Q: The target is the manganese-dependent 2,3-dihydroxybiphenyl 1,2-dioxygenase (bphC) of Geobacillus genomosp. 3.

Target sequence: MTAEIAKFGHIALITPNLEKSVWFFRDIVGLEEVDRQGDTIFLRAWGDWEHHTLSLTPGNRARVDHIAWRTKRPEDVETFAEQLKAKGTEVQWIEPGEEKGQGKAIRFRLPNGYPFEIYYDVEKPKAPEGKKSRLKNNVYRPSYGIAPRRIDHVNVWTTNPSEIHQWLKDNMGFKMREYIRLNNGFVAGGWMSVTPLVHDIGVMVDPKGQPNRLHHFAYYLDNVTDILRAADILREHDITIEMGGPGRHGISQAFFLYVKDPGSGHRLELFSGGYLIFDPDWEPIEWQEHELQEGLIWYGPEMKPGGPMDDTTEC

Starting minibinder: SPEVRQMLQRIEQLLQRARERIERGDLDEAIEELLRALREILQALREALERNPEDERVRSMLYKLLWAIGLARLIIRNGDYDEAIFFLMELLREILQALEEALES

Predicted starting complex, target first:
């Protein structure tokens, strides 16, 4: 059996202001704090059947510690380790419990330096004390914060996206769903998935020529109107909504709202309404250079080249 | 290297011509001069990469330039000619700095 990735599981972030980042993600965004290990705080969107979808560790600057992918089968972790080692990738084993709530994992860097983790065994959420549901899944939407249902995707920037698109296809089974091709033939960005989502990962060119940057990660909201509620919550707390408001992407067709964590500068996308792909014969959608604006922004605030939306954090 | 010096001279000449057209109010022509300069630099970078395919500095600059030309066209299509000129001029200055640093190494 070929080893397979099942989903984007979690992202581990380093923040120079842990208290502020925890306030933002736990109290404003409404992620549930589920555990602590040393100085690291673990958080989860209420609808994810995972121990955590986000971890926050203090450090001297904003960085990505790892982007974690769950396998389809427990044995796939070892198979990925062997396949990556056979191709010359340095693989670090993570022992069970070394990351709270998680079994054994491997960590490695992509050719451009993206820090990935692959795992399978993970503790599952339990209902909070007194909040067990007759619905039996025992997920419980908090009555505070934005309260997104699940982690959705990650968007990372690099010098030549095509090289990383090919690497992801060859080594982790990702499939291209939508991409941008410029008149000069350069593929400026691609949106890839192993799930029915349009993207579990987006890989785009960095206009500053940097090899491995995090642009954003995303949490999914069940209803488009939850995006508007999120905007109200952010405004109530004087947190800047990037580009001045929500909009809609042509790519994925989803509604979005961008906001940086004030404690770290890591960008969060609140995401809703995107289409799903169940058909095995899906043909990737090409967006051409003259369609670039519509691909990124179907309607809503204009994305200005060289502006704050070009900001990234270090991987 | 003589190739880098020739490129620097060519960029400086093209910047000067673009400034002259801007002073005359010939914004469309200034934009065309700047785009022509960028395409000439792009070709030189492709040739340099053919000679040394593992040169990551050249590779990074090439990909950045391919993206920047596409963005400039988008800005122009939106009718933002002053913004396009500023963007292109800043890009050319950045390339000049990178090439000057390459000569010092």
């Amino acid at each position: 059996m070929t080893a397979e990735i099942a989903k984007f599981g979690h992202i581990a972030l380093i923040t120079p202001n842990l208290e502020k980042s925890v306030w933002f993600f736990r109290d404003i965004v409404g992620l549930e704090e589920v555990d602590r290990q040393g100085d690291t705080i673990f958080l989860r969107a209420w609808g994810d059947w995972e121990h955590h979808t986000l971890s926050l560790t203090p450090g001297n600057r904003a960085r990505v510690d790892h982007i974690a992918w769950r396998t389809k089968r427990p044995e796939d972790v070892e198979t990925f380790a062997e396949q990556l080692k056979a191709k010359g990738t340095e693989v670090q084993w993570i022992e069970p419990g070394e990351e709270k709530g998680q079994g054994k994992a491997i960590r490695f860097r992509l050719p451009n330096g993206y820090p990935f983790e692959i795992y399978y065994d993970v503790e599952k959420p339990k209902a909070p004390e007194g909040k067990k549901s007759r619905l039996k899944n025992n997920v419980y939407r908090p009555s505070y914060g934005i309260a997104p249902r699940r982690i959705d995707h990650v968007n990372v920037w690099t010098t030549n996206p095509s090289e990383i698109h090919q690497w992801l296809k060859d080594n982790m089974g990702f499939k291209m769903r939508e991409y941008i091709r410029l008149n000069n033939g350069f593929v400026a960005g691609g949106w890839m998935s192993v799930t029915p989502l349009v993207h579990d990962i987006g890989v785009m060119v960095d206009p500053k020529g940097q090899p491995n940057r995090l642009h954003h990660f995303a949490y999914y909201l069940d209803n488009v109107t939850d995006i508007l509620r999120a905007a109200d919550i952010l405004r109530e707390h004087d947190i800047t909504i990037e580009m001045g408001g929500p909009g809609r992407h042509g790519i994925s067709q989803a509604f979005f709202l961008y906001v940086k964590d004030p404690g770290s500068g890591h960008r969060l996308e609140l995401f809703s309404g995107g289409y799903l792909i169940f058909d095995p014969d899906w043909e990737p959608i090409e967006w051409q250079e003259h369609e670039l604006q519509e691909g990124l922004i179907w309607y809503g605030p204009e994305m200005k080249p060289g502006g704050p939306m070009d900001d990234t954090t270090e991987c | 290297s003589p190739e880098v010096r020739q490129m620097l001279q060519r960029i400086e000449q093209l910047l000067q011509r673009a400034r002259e057209r801007i002073e005359r109010g010939d914004l469309d022509e200034a934009i065309e001069e700047l785009l022509r300069a960028l395409r000439e630099i792009l070709q030189a970078l492709r040739e340099a990469l053919e000679r040394n395919p593992e040169d990551e500095r050249v590779r990074s600059m090439l990909y950045k330039l391919l993206w920047a030309i596409g963005l400039a066209r988008l800005i122009i299509r939106n009718g933002d000619y002053d913004e396009a000129i500023f963007f292109l001029m800043e890009l050319l200055r950045e390339i000049l700095q990178a090439l000057e640093e390459a000569l010092e190494s």

A: All structures and effects on binding here are computed, not measured.

Q: What happens in the first trial, with binder mutations L to T at position 71 and L to H at position 74?

A: Predicted affinity falls, so the start remains the running best. Two leucines on the binder's third helix become more polar. Neither design can be placed reliably on the target, so contacts cannot explain the result.

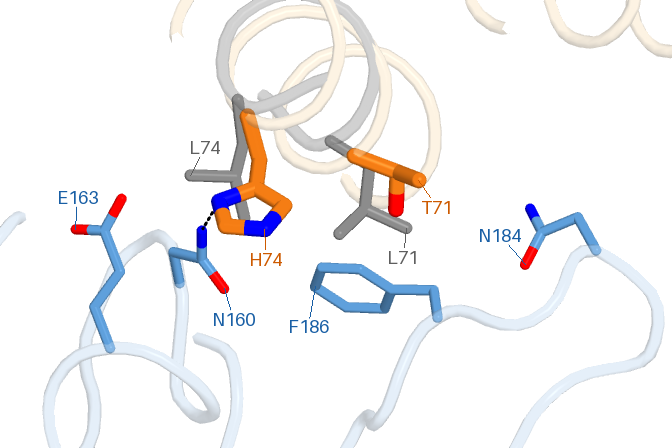
L to T at position 71 and L to H at position 74, with old side chains gray, new ones orange, and target N160, E163, N184 and F186 blue. The close-ups each come from a single predicted structure, whose polar contacts are dashed; the description keeps to bonds found in a majority of the models.

Q: What about W to I at position 67?

A: This mutation is expected to hurt and is dropped. A broad aromatic ring on the third helix gives way to a smaller, branched side chain. Lost packing surface is a plausible cause, though the binding geometry is uncertain both before and after.

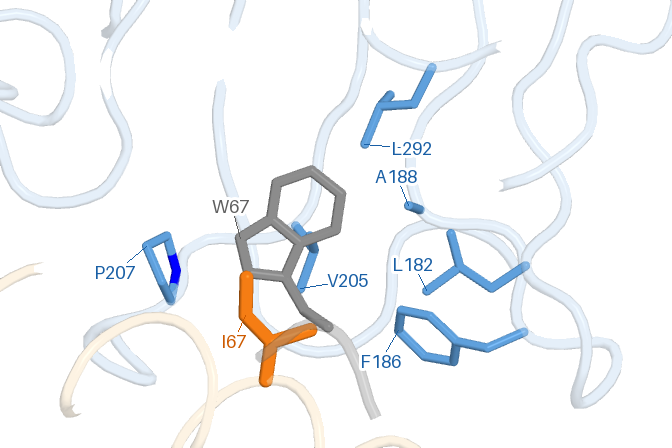
W to I at position 67, with target L182, F186, A188, V205, P207 and L292.

Q: And L to Q at position 74 with N to H at position 78?

A: The result is a poorer predicted binder than the start, which stays the running best. Position 74 again becomes polar, but with two mutations and no dependable placement, the cause remains open.

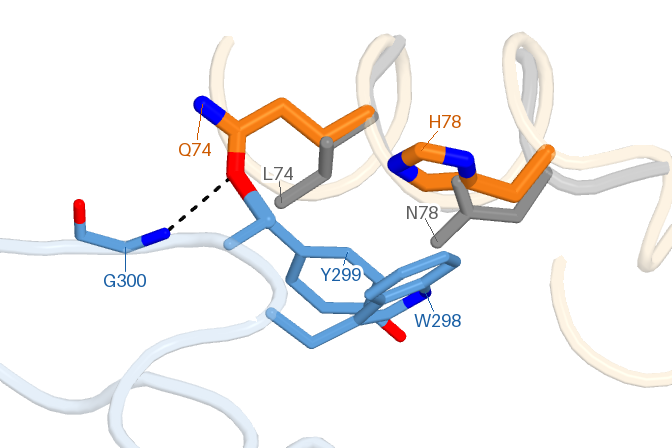
L to Q at position 74 and N to H at position 78, with target W298, Y299 and G300.

Q: How does L to M at position 74 fare alongside I to L at position 75?

A: Predicted affinity rises sharply, and this becomes the running best. The binder now has a well-defined position, with its M74 against target L292 and Q293 and its L75 against target P305. Both mutations keep hydrophobic character while changing shape. Flexible methionine may fit the target helix better, and leucine may suit the proline ring, but the trial does not separate their effects.

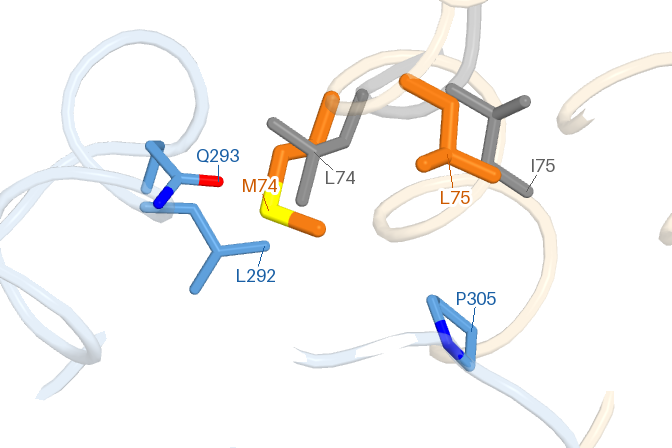
L to M at position 74 and I to L at position 75, with target L292, Q293 and P305.

Q: From there, what do R to L at position 73 and L to I at position 75 do?

A: The modelled interface deteriorates greatly, and neither is kept. Binder R73 forms a salt bridge with target E289, which leucine cannot make, while isoleucine reshapes the side chain that meets target P305. Either mutation could be why the binder no longer docks convincingly.

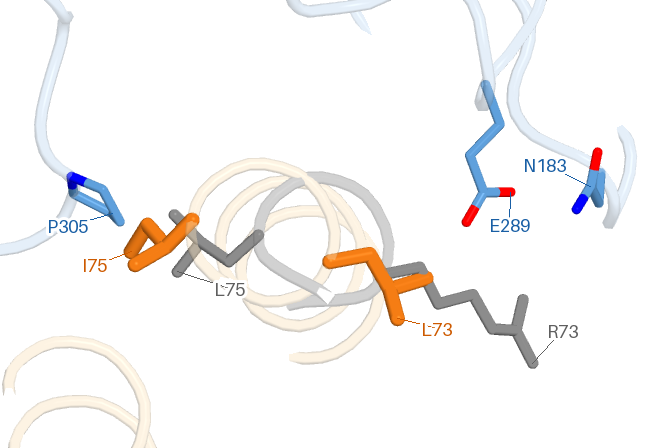
R to L at position 73 and L to I at position 75, with target N183, E289 and P305.

Q: What is the effect of Y to F at position 63?

A: Predicted affinity falls steeply, so tyrosine stays. Binder Y63 lies against target T159, N160 and F186 and hydrogen-bonds to N160. Phenylalanine lacks only the hydroxyl, yet the placement becomes uncertain, suggesting that this polar group matters beside these partly polar loops.

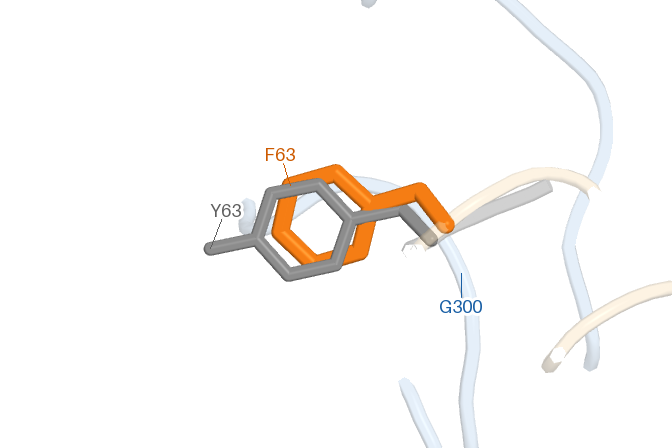
Y to F at position 63, with target G300.

Q: How about L to V at position 66 with L to I at position 75?

A: The pair is expected to hurt badly and is discarded. In the running best, binder L66 touches target N184 and F186, and binder L75 touches target P305; the variant has no reliable contacts. Both replacements branch close to the backbone, which helices favor less, and valine also has a shorter reach. Neither can be blamed individually.

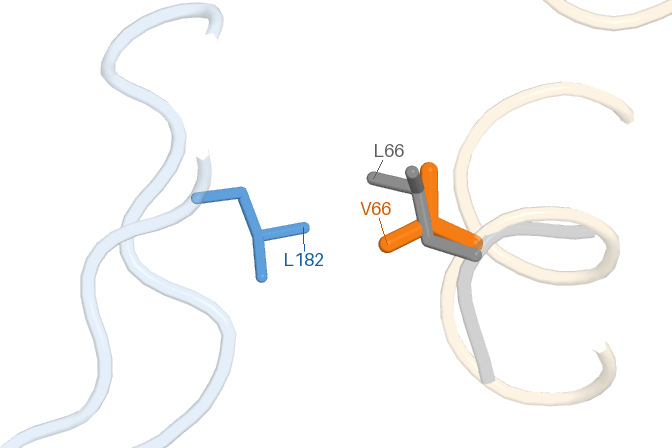
L to V at position 66, with target L182.

Q: What comes of G to A at position 70, N to R at position 78 and F to R at position 86?

A: The design is a better predicted binder, and all three enter the running best. Binder G70 only grazes target E289 and L292, whereas alanine rests against target L182 and E289 and generally steadies a helix. Binder R78 retains asparagine's hydrogen bond to target Q293, adds packing and a salt bridge with target E302, and hydrogen-bonds to the backbone of target M303. Position 86, on the fourth helix, makes no consistent contact with either side chain.

Elsewhere, binder S60, K64 and W67 gain contacts with target T159, G209 and I180, respectively. Binder L71 leaves target P305, and binder Y63 loses target T159 and its hydrogen bond to N160, so that bond appears dispensable here. No single mutation can take the credit.

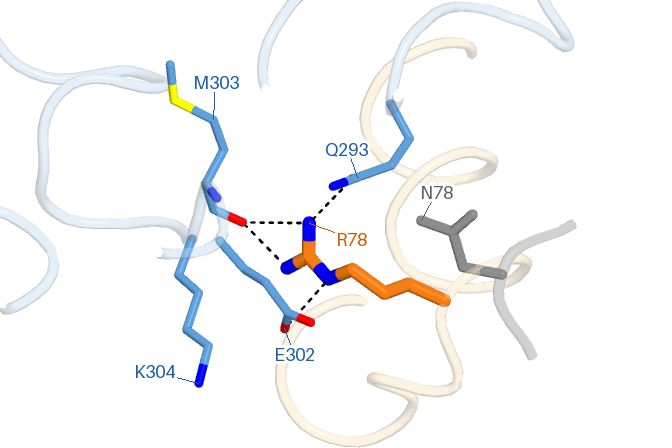
N to R at position 78, with target Q293, E302, M303 and K304.

Q: What does K to H at position 64 do?

A: The modelled interface deteriorates, leaving the running best unchanged. Lysine lies along target P207, K208 and G209. Histidine keeps the first two and adds a hydrogen bond to the P207 backbone, but misses G209. Its shorter reach may be the cost, although other contacts also shift, with binder M74 trading target L292 for M303.

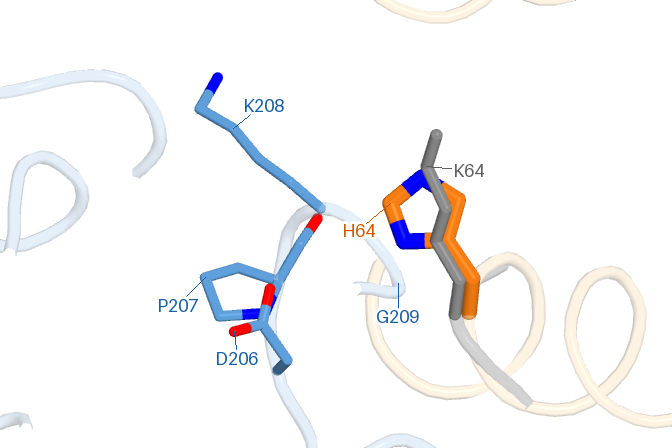
K to H at position 64, with target D206, P207, K208 and G209.

Q: And A to G at position 70, M to L at position 74 and R to N at position 78?

A: This is a much poorer predicted binder and is set aside. The reversions remove the methyl group against target L182, the methionine against target L292 and Q293, and the charge paired with target E302. Binder L75 remains, but seems insufficient to hold a defined position without them.

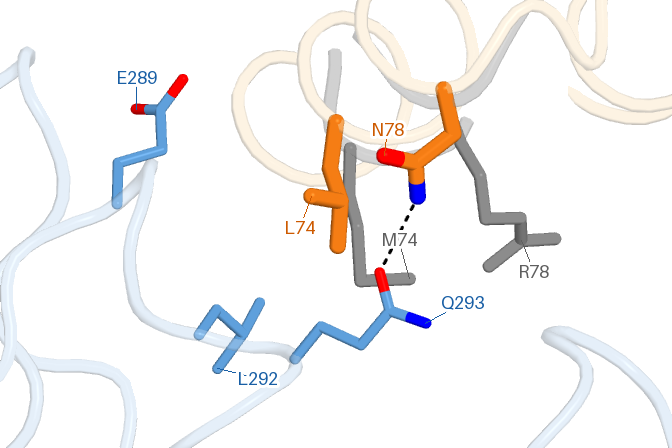
M to L at position 74 and R to N at position 78, with target E289, L292 and Q293.

Q: How does A to H at position 70 turn out?

A: It is expected to hurt severely, so alanine stays. Alanine fits against target L182 and E289, while the histidine variant finds no convincing placement. The likely reason is that a ring is too bulky for this space.

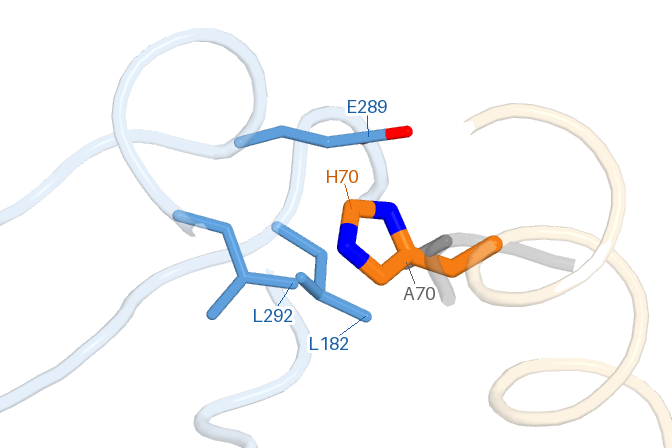
A to H at position 70, with target L182, E289 and L292.

Q: What about A to G at position 70, R to N at position 78 and F to W at position 87?

A: Predicted affinity falls a long way, and none is carried forward. The binder gives up alanine's packing and arginine's salt bridge, while its F87, which touches target P305 and M309, becomes larger. The resulting arrangement is uncertain, and tryptophan's own effect cannot be separated out.

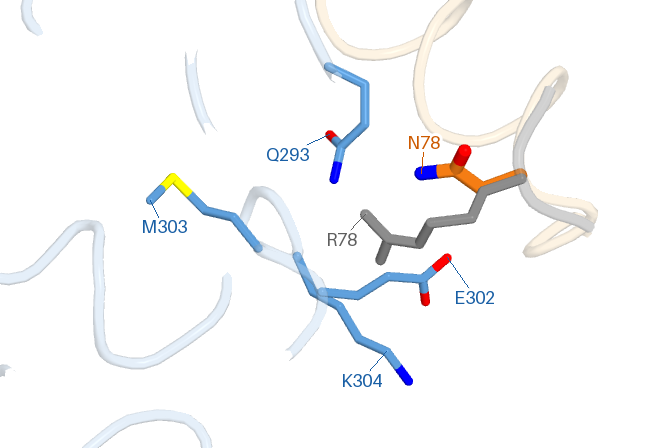
R to N at position 78, with target Q293, E302, M303 and K304.

Q: What happens with M to I at position 74?

A: The modelled interface deteriorates sharply, and methionine is retained. Its contacts with target L292 and Q293 give way to an unreliable docking. Since isoleucine is also hydrophobic, the site probably depends on methionine's length and unbranched shape.

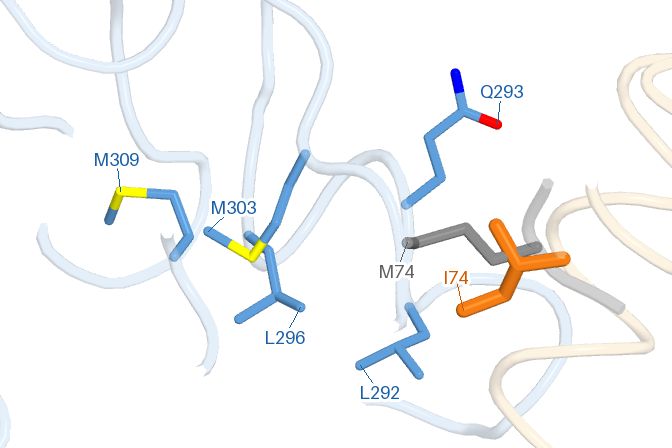
M to I at position 74, with target L292, Q293, L296, M303 and M309.

Q: And K to R at position 64?

A: Predicted affinity rises, making this the running best. Arginine keeps lysine's contacts with target P207, K208 and G209 and adds a hydrogen bond to the P207 backbone. Histidine makes that bond too, so the advantage may lie in combining it with length and positive charge.

Elsewhere, binder L71 regains target P305, binder R86 hydrogen-bonds to that proline's backbone, and binder F87 gains target G306. Contacts with target I180 and M309 are lost.

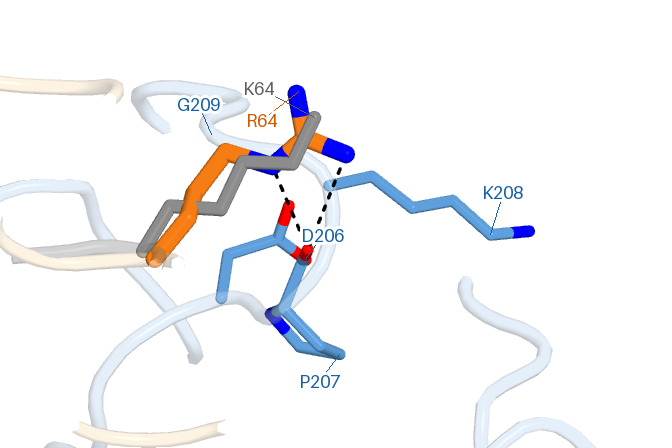
K to R at position 64, with target D206, P207, K208 and G209.

Q: Which design is best overall?

A: The one carrying R64, A70, M74, L75, R78 and R86, a far better predicted binder than the start, with a confidently modelled interface.

Its sequence: SPEVRQMLQRIEQLLQRARERIERGDLDEAIEELLRALREILQALREALERNPEDERVRSMLYRLLWAIALARMLIRRGDYDEAIRFLMELLREILQALEEALES

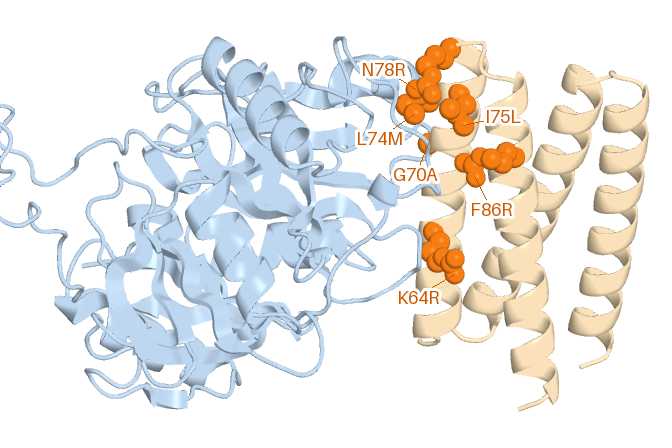
The whole final complex, with the target pale blue, the binder pale orange and side chains that differ from the start as orange spheres.

Q: What does this target want from a binder?

A: The predictions favor an interface carried mainly by the third helix, with a hydrophobic center. Binder W67 spreads across target L182, A188, M204, V205, P207 and L292. Around it, the binder does best with tyrosine at 63 and leucine at 66 against target F186, small alanine at 70, flexible methionine at 74, and leucines at 71 and 75 joining F87 against target P305.

At the edges they favor long, positive side chains: binder R64 for the target P207 backbone, R73 for target E289, and R78 for target E302. Support for positions 66, 71, 73, 75, 78 and 87 comes only from contacts and combined mutations.

The clearest things to avoid, according to the predictions, are removing the hydroxyl at 63, a bulky histidine at 70 and a branched isoleucine at 74, followed by histidine at 64 and isoleucine at 67.